The target, a putative bacterial restriction endonuclease or one domain of it, had the sequence: MSLNINNMRKPWSREETIVAFYVYCKVPFKESGKENPIIRHYAQILGRSPSALNMKVGNIGRLDPDL

The starting design, a 94-residue minibinder, had the sequence: SSKKKERIKRVITEFIENAEERAKKSPNKEMKKVLKAAAKDFKKALKKVEKNDSRDKIAKAFEAVAAFFVLGGDDDDVDDDEFEKALELLAEQE

Predicted complex (target, then binder):
């Protein structure tokens, strides 16, 4: 059993959110994933895990009504 | 409608201005570079919206974000908070 550390996660700043949205625009939905080289590259720049950025990008994509 | 088009253009413009401002202020060289690239591509998307080019991927992403704000009110009354609402929505996605 681990402590619930999700409440301690750093919020996404405005500049990080702009970058996550830009990554969403660049990565085709079918090619998304933590192994995607674009996601890995931008996650490193943000100082976040590829999984965290991939999850953020995926959640941004859920706002698209045409999906 | 032309009101929806103007709203989308306004949201893109605010994203451009904020990306450029944050690029100037960022102490991280790689982050500055990313924000400048984003601003450049957002400017291209803005021009494609102005020309009614519906195939641009970035313009379509902004259309999706802008459509979310229409659900909450009239198109003409949201000028001052449009960027803040878009960022808040995007930030709340986990």
């Amino acid at each position: 059993m681990s402590l619930n550390i999700n409440n301690m996660r750093k919020p996404w700043s405005r500049e990080e959110t702009i970058v996550a949205f830009y990554v969403y625009c660049k990565v085709p939905f079918k090619e998304s994933g933590k192994e995607n080289p674009i996601i890995r590259h931008y996650a490193q720049i943000l100082g976040r895990s590829p999984s965290a950025l991939n999850m953020k990008v995926g959640n941004i994509g859920r706002l698209d009504p045409d999906l | 409608s032309s009101k929806k088009k103007e709203r989308i253009k306004r949201v893109i413009t605010e994203f451009i201005e904020n990306a450029e401002e944050r690029a100037k202020k960022s102490p991280n060289k790689e982050m500055k570079k990313v924000l400048k690239a984003a601003a450049k591509d957002f400017k291209k998307a803005l021009k494609k919206v102005e020309k009614n080019d519906s195939r641009d991927k970035i313009a379509k992403a902004f259309e999706a974000v802008a459509a979310f704000f229409v659900l909450g009110g009239d198109d003409d009354d949201v000028d001052d908070d449009e960027f803040e609402k878009a960022l808040e929505l995007l930030a709340e996605q986990e």

The site was largely helical. The target presented a hydrophobic face formed by Ile18, Val19, Phe21 and Tyr22, bordered by Arg14 and Glu15 and extending to Ile45 and the stretch from Lys56 to Leu63. All four binder helices touched this surface. Each step mutated the best design so far, called the template. All structures and effects were computed rather than measured, with each outcome resting on an assessment of the predicted interface.

## Step 1: Ala19 and Ala91

Glutamate in place of Ala19, with serine in place of Ala91, merited attention because it severely impaired predicted binding. In helix 1, Ala19 had grazed target Ile18, while in helix 4 the Ala91 backbone had hydrogen-bonded to target Lys56. The variant could not be placed reliably. Polar groups may have been unwelcome at these positions, but neither mutation was isolated.

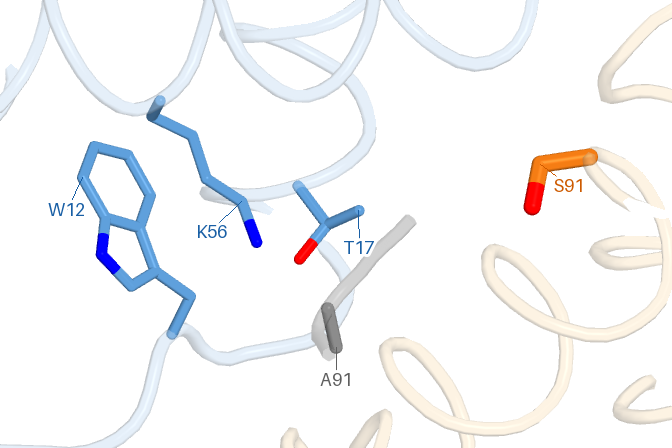
Serine (orange) in place of Ala91 (gray), laid onto the template's pose, with target Trp12, Thr17 and Lys56 (blue). Dashes in these pictures mark polar contacts in a single prediction; the text follows the consensus of the predictions, so the two can differ.

## Step 2: Val34 and Gln93

With tyrosine in place of Val34 and leucine in place of Gln93, predicted affinity fell sharply. Val34 of helix 2 had nestled among target Val19, Tyr42 and Ile45, and Gln93 in the tail had lain against target Asn59, Ile60 and Leu63. No dependable complex emerged, perhaps because tyrosine overfilled the space occupied by valine.

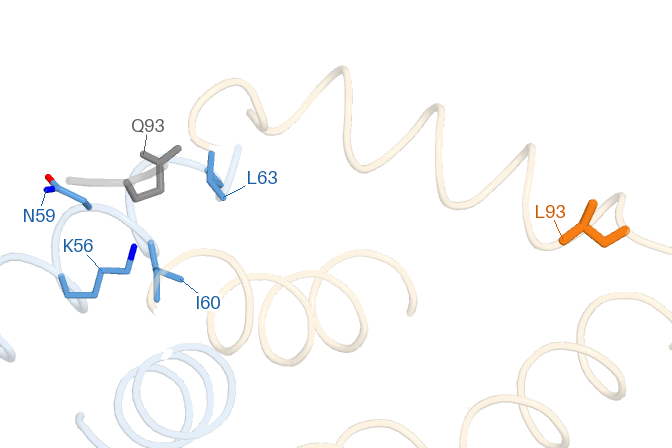
Leucine in place of Gln93, laid onto the template's pose, with target Lys56, Asn59, Ile60 and Leu63.

## Step 3: Asp75

With glycine in place of Asp75, modelled engagement of the target waned. Neither loop residue made steady contact, but the backbone hydrogen bond from binder Leu90 to target Lys56 disappeared. A more flexible loop may have unsettled the following helix.

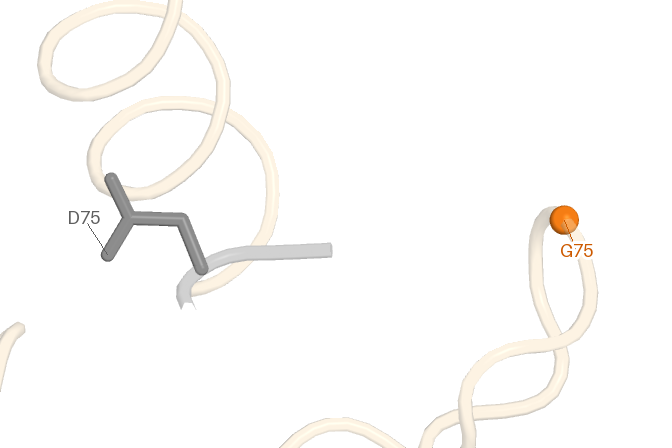
Glycine in place of Asp75, with the old binder laid onto the new pose.

## Step 4: Asp41 and Ile58

Glutamate in place of Asp41, with valine in place of Ile58, impaired predicted binding. Valine preserved the contact between helix 3 and target Cys25. Glu41 in helix 2 still touched target Tyr22 but lost aspartate's hydrogen bond to it, suggesting that the extra methylene misplaced the carboxylate.

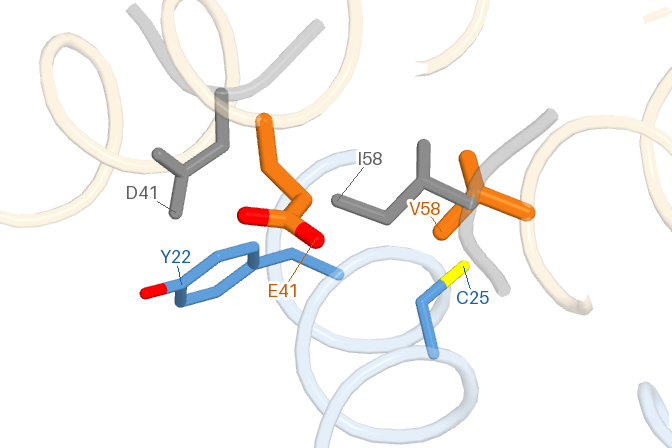
Glutamate in place of Asp41 and valine in place of Ile58, with target Tyr22 and Cys25.

## Step 5: Asp41 and Lys57

With glutamate in place of Asp41 and arginine in place of Lys57, computed affinity dropped steeply. Arg57 in helix 3 kept lysine's hydrogen bond to the backbone of target Cys25, whereas Glu41 again lacked the bond to target Tyr22. The contacts did not explain why this pair fared so poorly.

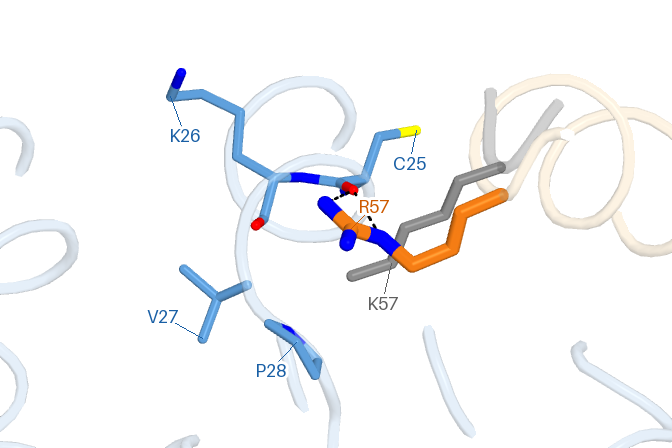
Arginine in place of Lys57, with target Cys25, Lys26, Val27 and Pro28.

## Step 6: Arg22

With phenylalanine in place of Arg22, predicted engagement intensified. The helix 1 arginine had held its positive charge close to target Arg14. Phenylalanine retained the packing against target Arg14 and Glu15 and also reached Ile18, so the gain probably combined relief of repulsion with better coverage of a hydrophobic patch. This variant became the template.

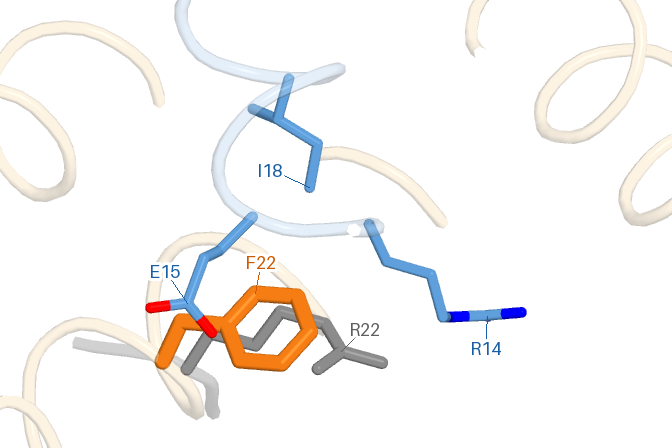
Phenylalanine in place of Arg22, with target Arg14, Glu15 and Ile18.

## Step 7: Lys57 and Ala61

Arginine in place of Lys57, with valine in place of Ala61, left predicted binding about the same. Lys57 only skimmed the target in this template, whereas arginine hydrogen-bonded to the backbone of target Tyr24 and Cys25. Val61 added target Cys25 to alanine's partners, Phe21 and Tyr24. These extra helix 3 contacts brought no net benefit, and neither mutation was kept.

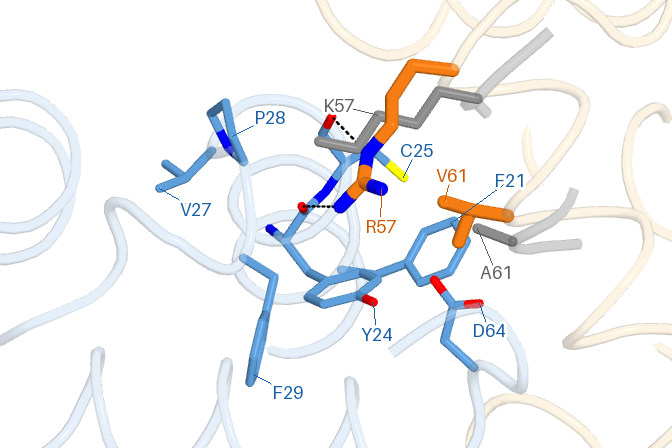
Valine in place of Ala61 and arginine in place of Lys57, with target residues including Phe21, Tyr24 and Cys25.

## Step 8: Val78 and Gln93

With phenylalanine in place of Val78 and tryptophan in place of Gln93, predicted affinity went up. The template's Gln93 touched only target Asn59. Tryptophan spread across target Asn59, Arg62 and Leu63 and made a backbone hydrogen bond to Lys56. A broad indole suits both leucine and the flat face of arginine, making it the likelier contributor, since loop position 78 had no steady contact before or after. The mutations were never separated, however, and both entered the template.

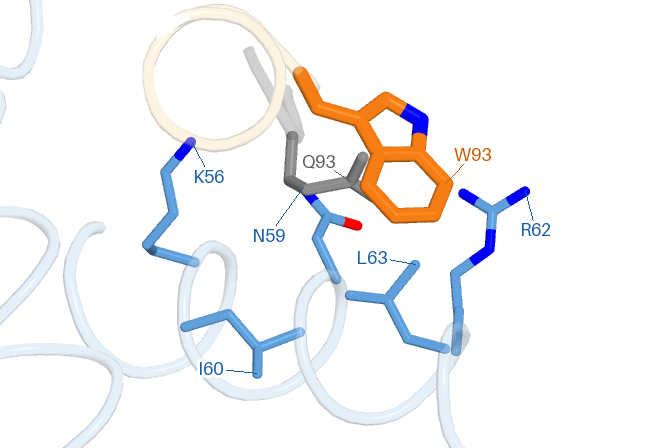
Tryptophan in place of Gln93, with target Lys56, Asn59, Ile60, Arg62 and Leu63.

## Step 9: Ala38 and Ala91

With leucine in place of Ala38 and valine in place of Ala91, modelled engagement weakened. Leu38 in helix 2 reached beyond target Tyr22 to Ile18 and Val19. Val91, however, lost alanine's packing against target Trp12 and Thr17 and its backbone bond to Lys56. A branched side chain may have prevented the close approach of helix 4.

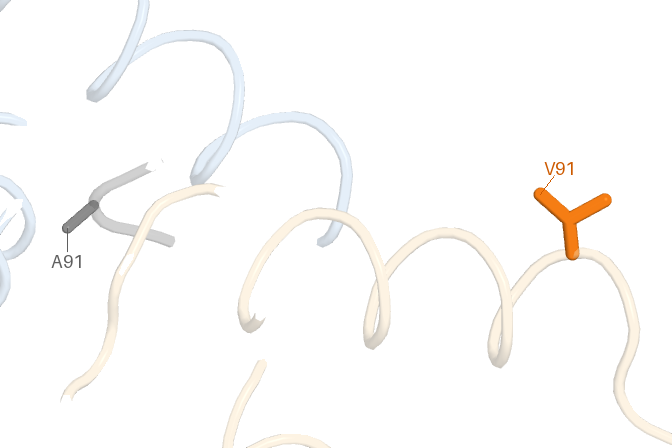
Valine in place of Ala91, with the old binder laid onto the new pose.

## Step 10: Lys60

Arginine in place of Lys60 was instructive because it impaired predicted binding. This helix 3 position, previously without a steady partner, gained a salt bridge to target Asp66. Meanwhile, binder Glu84 and Leu87 lost their packing against target Arg14 and Ile18, respectively. The new ion pair apparently did not compensate.

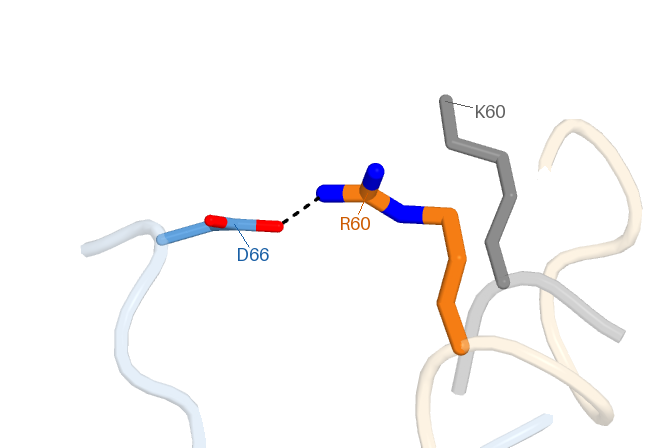
Arginine in place of Lys60, with target Asp66.

## Step 11: Met31 and Ala61

With leucine in place of both Met31 and Ala61, computed affinity went down. In helix 2, Leu31 kept target Glu15 and Ile45 but missed Val19 and Leu46, which the longer methionine had reached. Leu61 gained target Leu63 and Asp64, yet binder Asp41 lost its hydrogen bond to target Tyr22. Either shorter reach or added bulk could have been responsible.

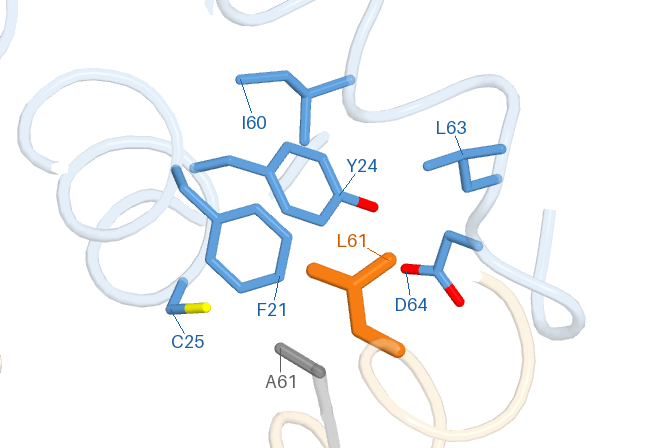
Leucine in place of Ala61, with target residues including Phe21, Tyr24, Leu63 and Asp64.

## Step 12: Phe22

With asparagine in place of Phe22, predicted engagement diminished. Asparagine retained target Glu15 but gave up Arg14 and Ile18, although binder Asn18 acquired a hydrogen bond to target Arg14. Since asparagine is also uncharged, this suggested that the ring contributed packing beyond simply removing the original repulsion.

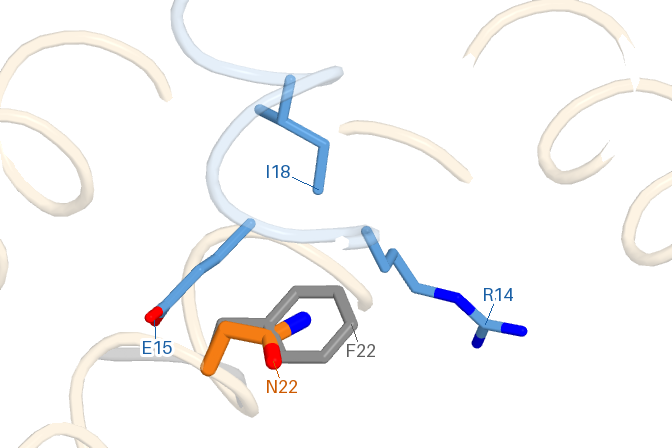
Asparagine in place of Phe22, with target Arg14, Glu15 and Ile18.

## Step 13: Ala19 and Glu30

Phenylalanine in place of Ala19, with isoleucine in place of Glu30, greatly impaired predicted binding. Phe19 pressed against target Ile18, which alanine had only brushed, and Ile30 in helix 2 kept the contact with target Ile45. Binder Phe15 lost target Ile18, and binder Met31 lost target Ile45 and Leu46, as though the new side chains had displaced their neighbours.

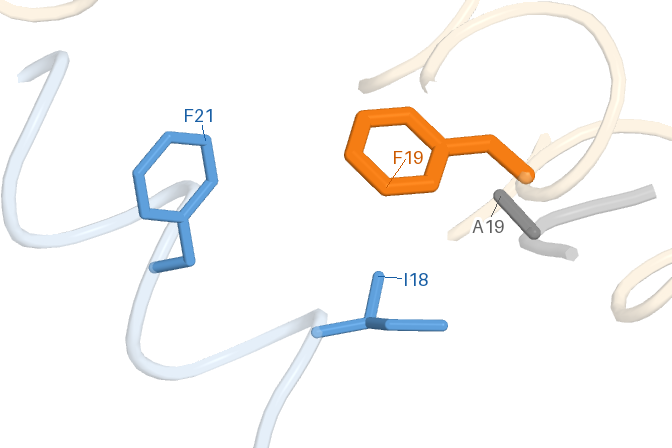
Phenylalanine in place of Ala19, with target Ile18 and Phe21.

## Step 14: Asp74

With glycine in place of Asp74, expected affinity declined. Neither loop residue held a steady contact, yet binder Leu87 and Leu90 parted from target Ile18 and Thr17, respectively. As at position 75, glycine may have loosened the loop that positioned helix 4.

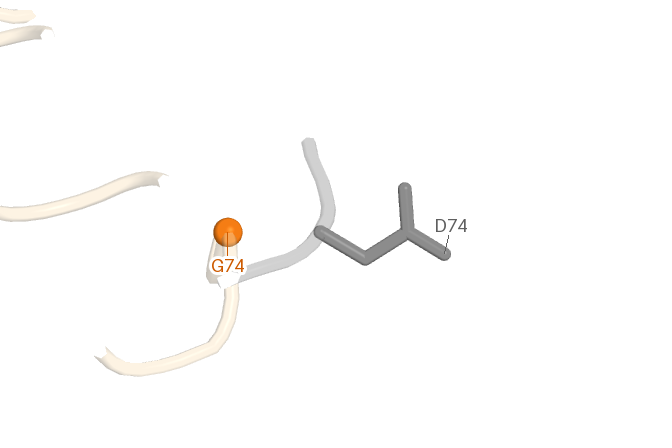
Glycine in place of Asp74, with the old binder laid onto the new pose.

## Step 15: Leu35 and Glu94

With lysine in place of Leu35 and tryptophan in place of Glu94, modelled engagement waned drastically. Leu35 of helix 2 had rested on target Glu15 and Val19, and the terminal Glu94 had formed a salt bridge with target Arg9. No reliable arrangement was found. Burying a charge and removing the bridge were both plausible causes.

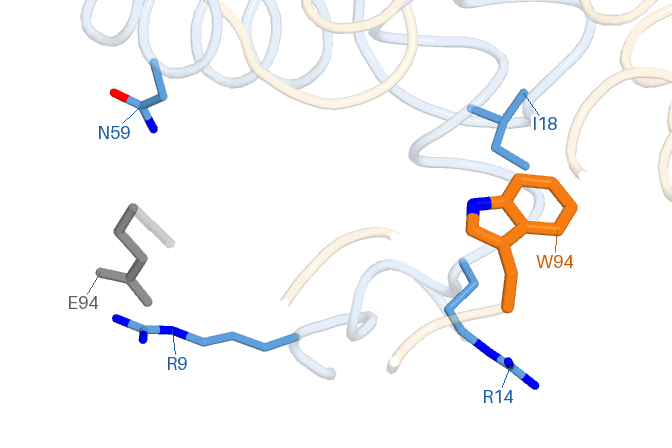
Tryptophan in place of Glu94, laid onto the template's pose, with target Arg9, Arg14, Ile18 and Asn59.

## Step 16: Ala38 and Glu94

Tryptophan in place of Ala38, with leucine in place of Glu94, severely weakened predicted binding. The variant's placement was uncertain. Ala38 had sat directly against target Tyr22, probably leaving little room for an indole, and leucine could not pair with target Arg9 as glutamate had.

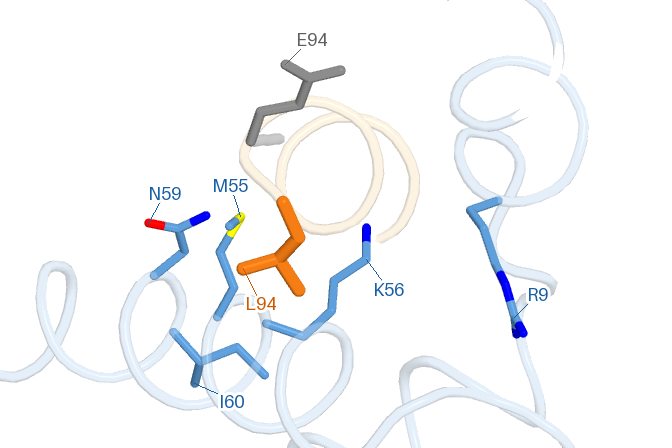
Leucine in place of Glu94, with target Arg9, Met55, Lys56, Asn59 and Ile60.

## Step 17: Ala19 and Glu30

With tyrosine in place of Ala19 and valine in place of Glu30, computed affinity fell steeply. Tyr19 lay against target Ile18 and hydrogen-bonded to its backbone, while Val30 stayed on target Ile45. Binder Met31 and Leu35 lost target Ile45 and Val19, respectively. Crowding at position 19 was again plausible, but so was a cost of replacing Glu30 with a β-branched residue, less suited to a helix.

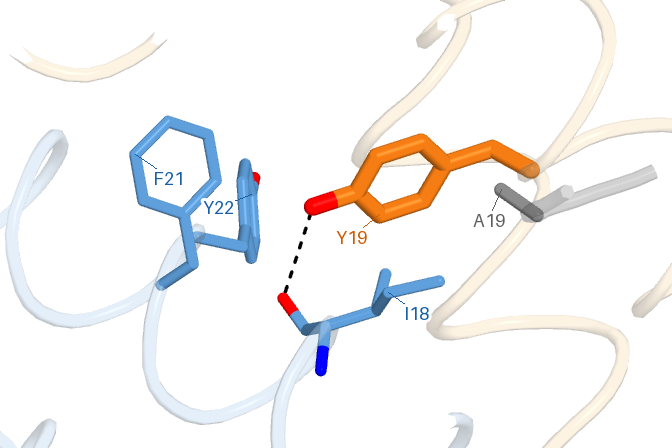
Tyrosine in place of Ala19, with target Ile18, Phe21 and Tyr22.

## Step 18: Lys57

With arginine in place of Lys57 as the sole mutation, predicted engagement lessened. Lysine had grazed target Cys25 and Lys26, whereas arginine settled against Cys25 and Pro28. Binder Glu84 lost its packing against target Arg14, but the contacts offered no clear explanation.

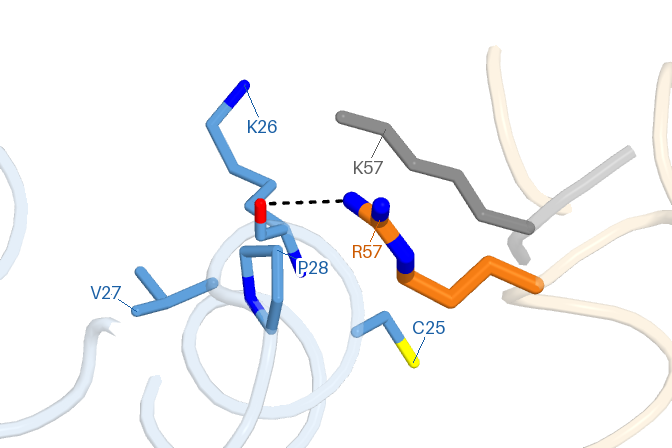
Arginine in place of Lys57, with target Cys25, Lys26, Val27 and Pro28.

## Step 19: Glu30 and Ala38

Methionine in place of Glu30, with tyrosine in place of Ala38, greatly impaired predicted binding. The original residues had touched target Ile45 and Tyr22, respectively, and the variant yielded no trustworthy complex. Crowding at position 38 would fit the leucine and tryptophan results, although each enlargement came with a second mutation.

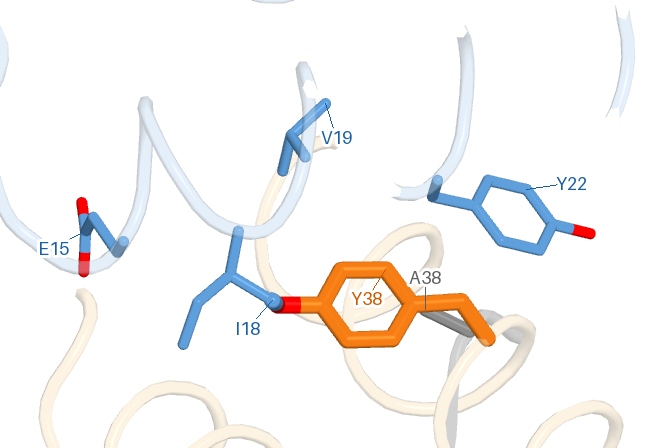
Tyrosine in place of Ala38, with target Glu15, Ile18, Val19 and Tyr22.

## The resulting design

The best design was the template from step 8: SSKKKERIKRVITEFIENAEEFAKKSPNKEMKKVLKAAAKDFKKALKKVEKNDSRDKIAKAFEAVAAFFVLGGDDDDFDDDEFEKALELLAEWE

It carried Phe22, Phe78 and Trp93, had a confidently modelled interface, and was predicted to bind far better than the starting design.

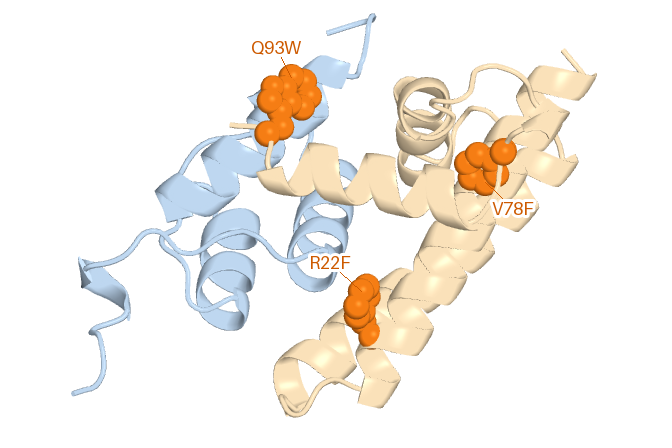
The final complex, with the target pale blue, the binder pale orange and side chains that differ from the start as orange spheres.

The predictions favored a broad hydrophobic binder surface. Phe15, Phe42, Ala61, Phe62 and Val65 surrounded target Phe21, while binder Met31, Val34 and Leu35 covered target Val19, and binder Leu87, Leu90 and Ala91 met target Thr17. At the margins, they favored an aromatic ring at position 22, beside target Arg14 and Ile18, and probably tryptophan at 93. The best design also kept acidic side chains at binder Asp41, Glu84 and Glu94, paired with target Tyr22, Arg14 and Arg9, respectively.

Single mutations argued against arginine or asparagine at binder position 22, glycine at 74 or 75, and arginine at 57 or 60. Less directly, paired mutations argued against lengthening Asp41 or enlarging Ala19, Ala38 or Ala91. Overall, the predictions favored small residues where the helices approached the target closely, with aromatic bulk added at the edges of the site.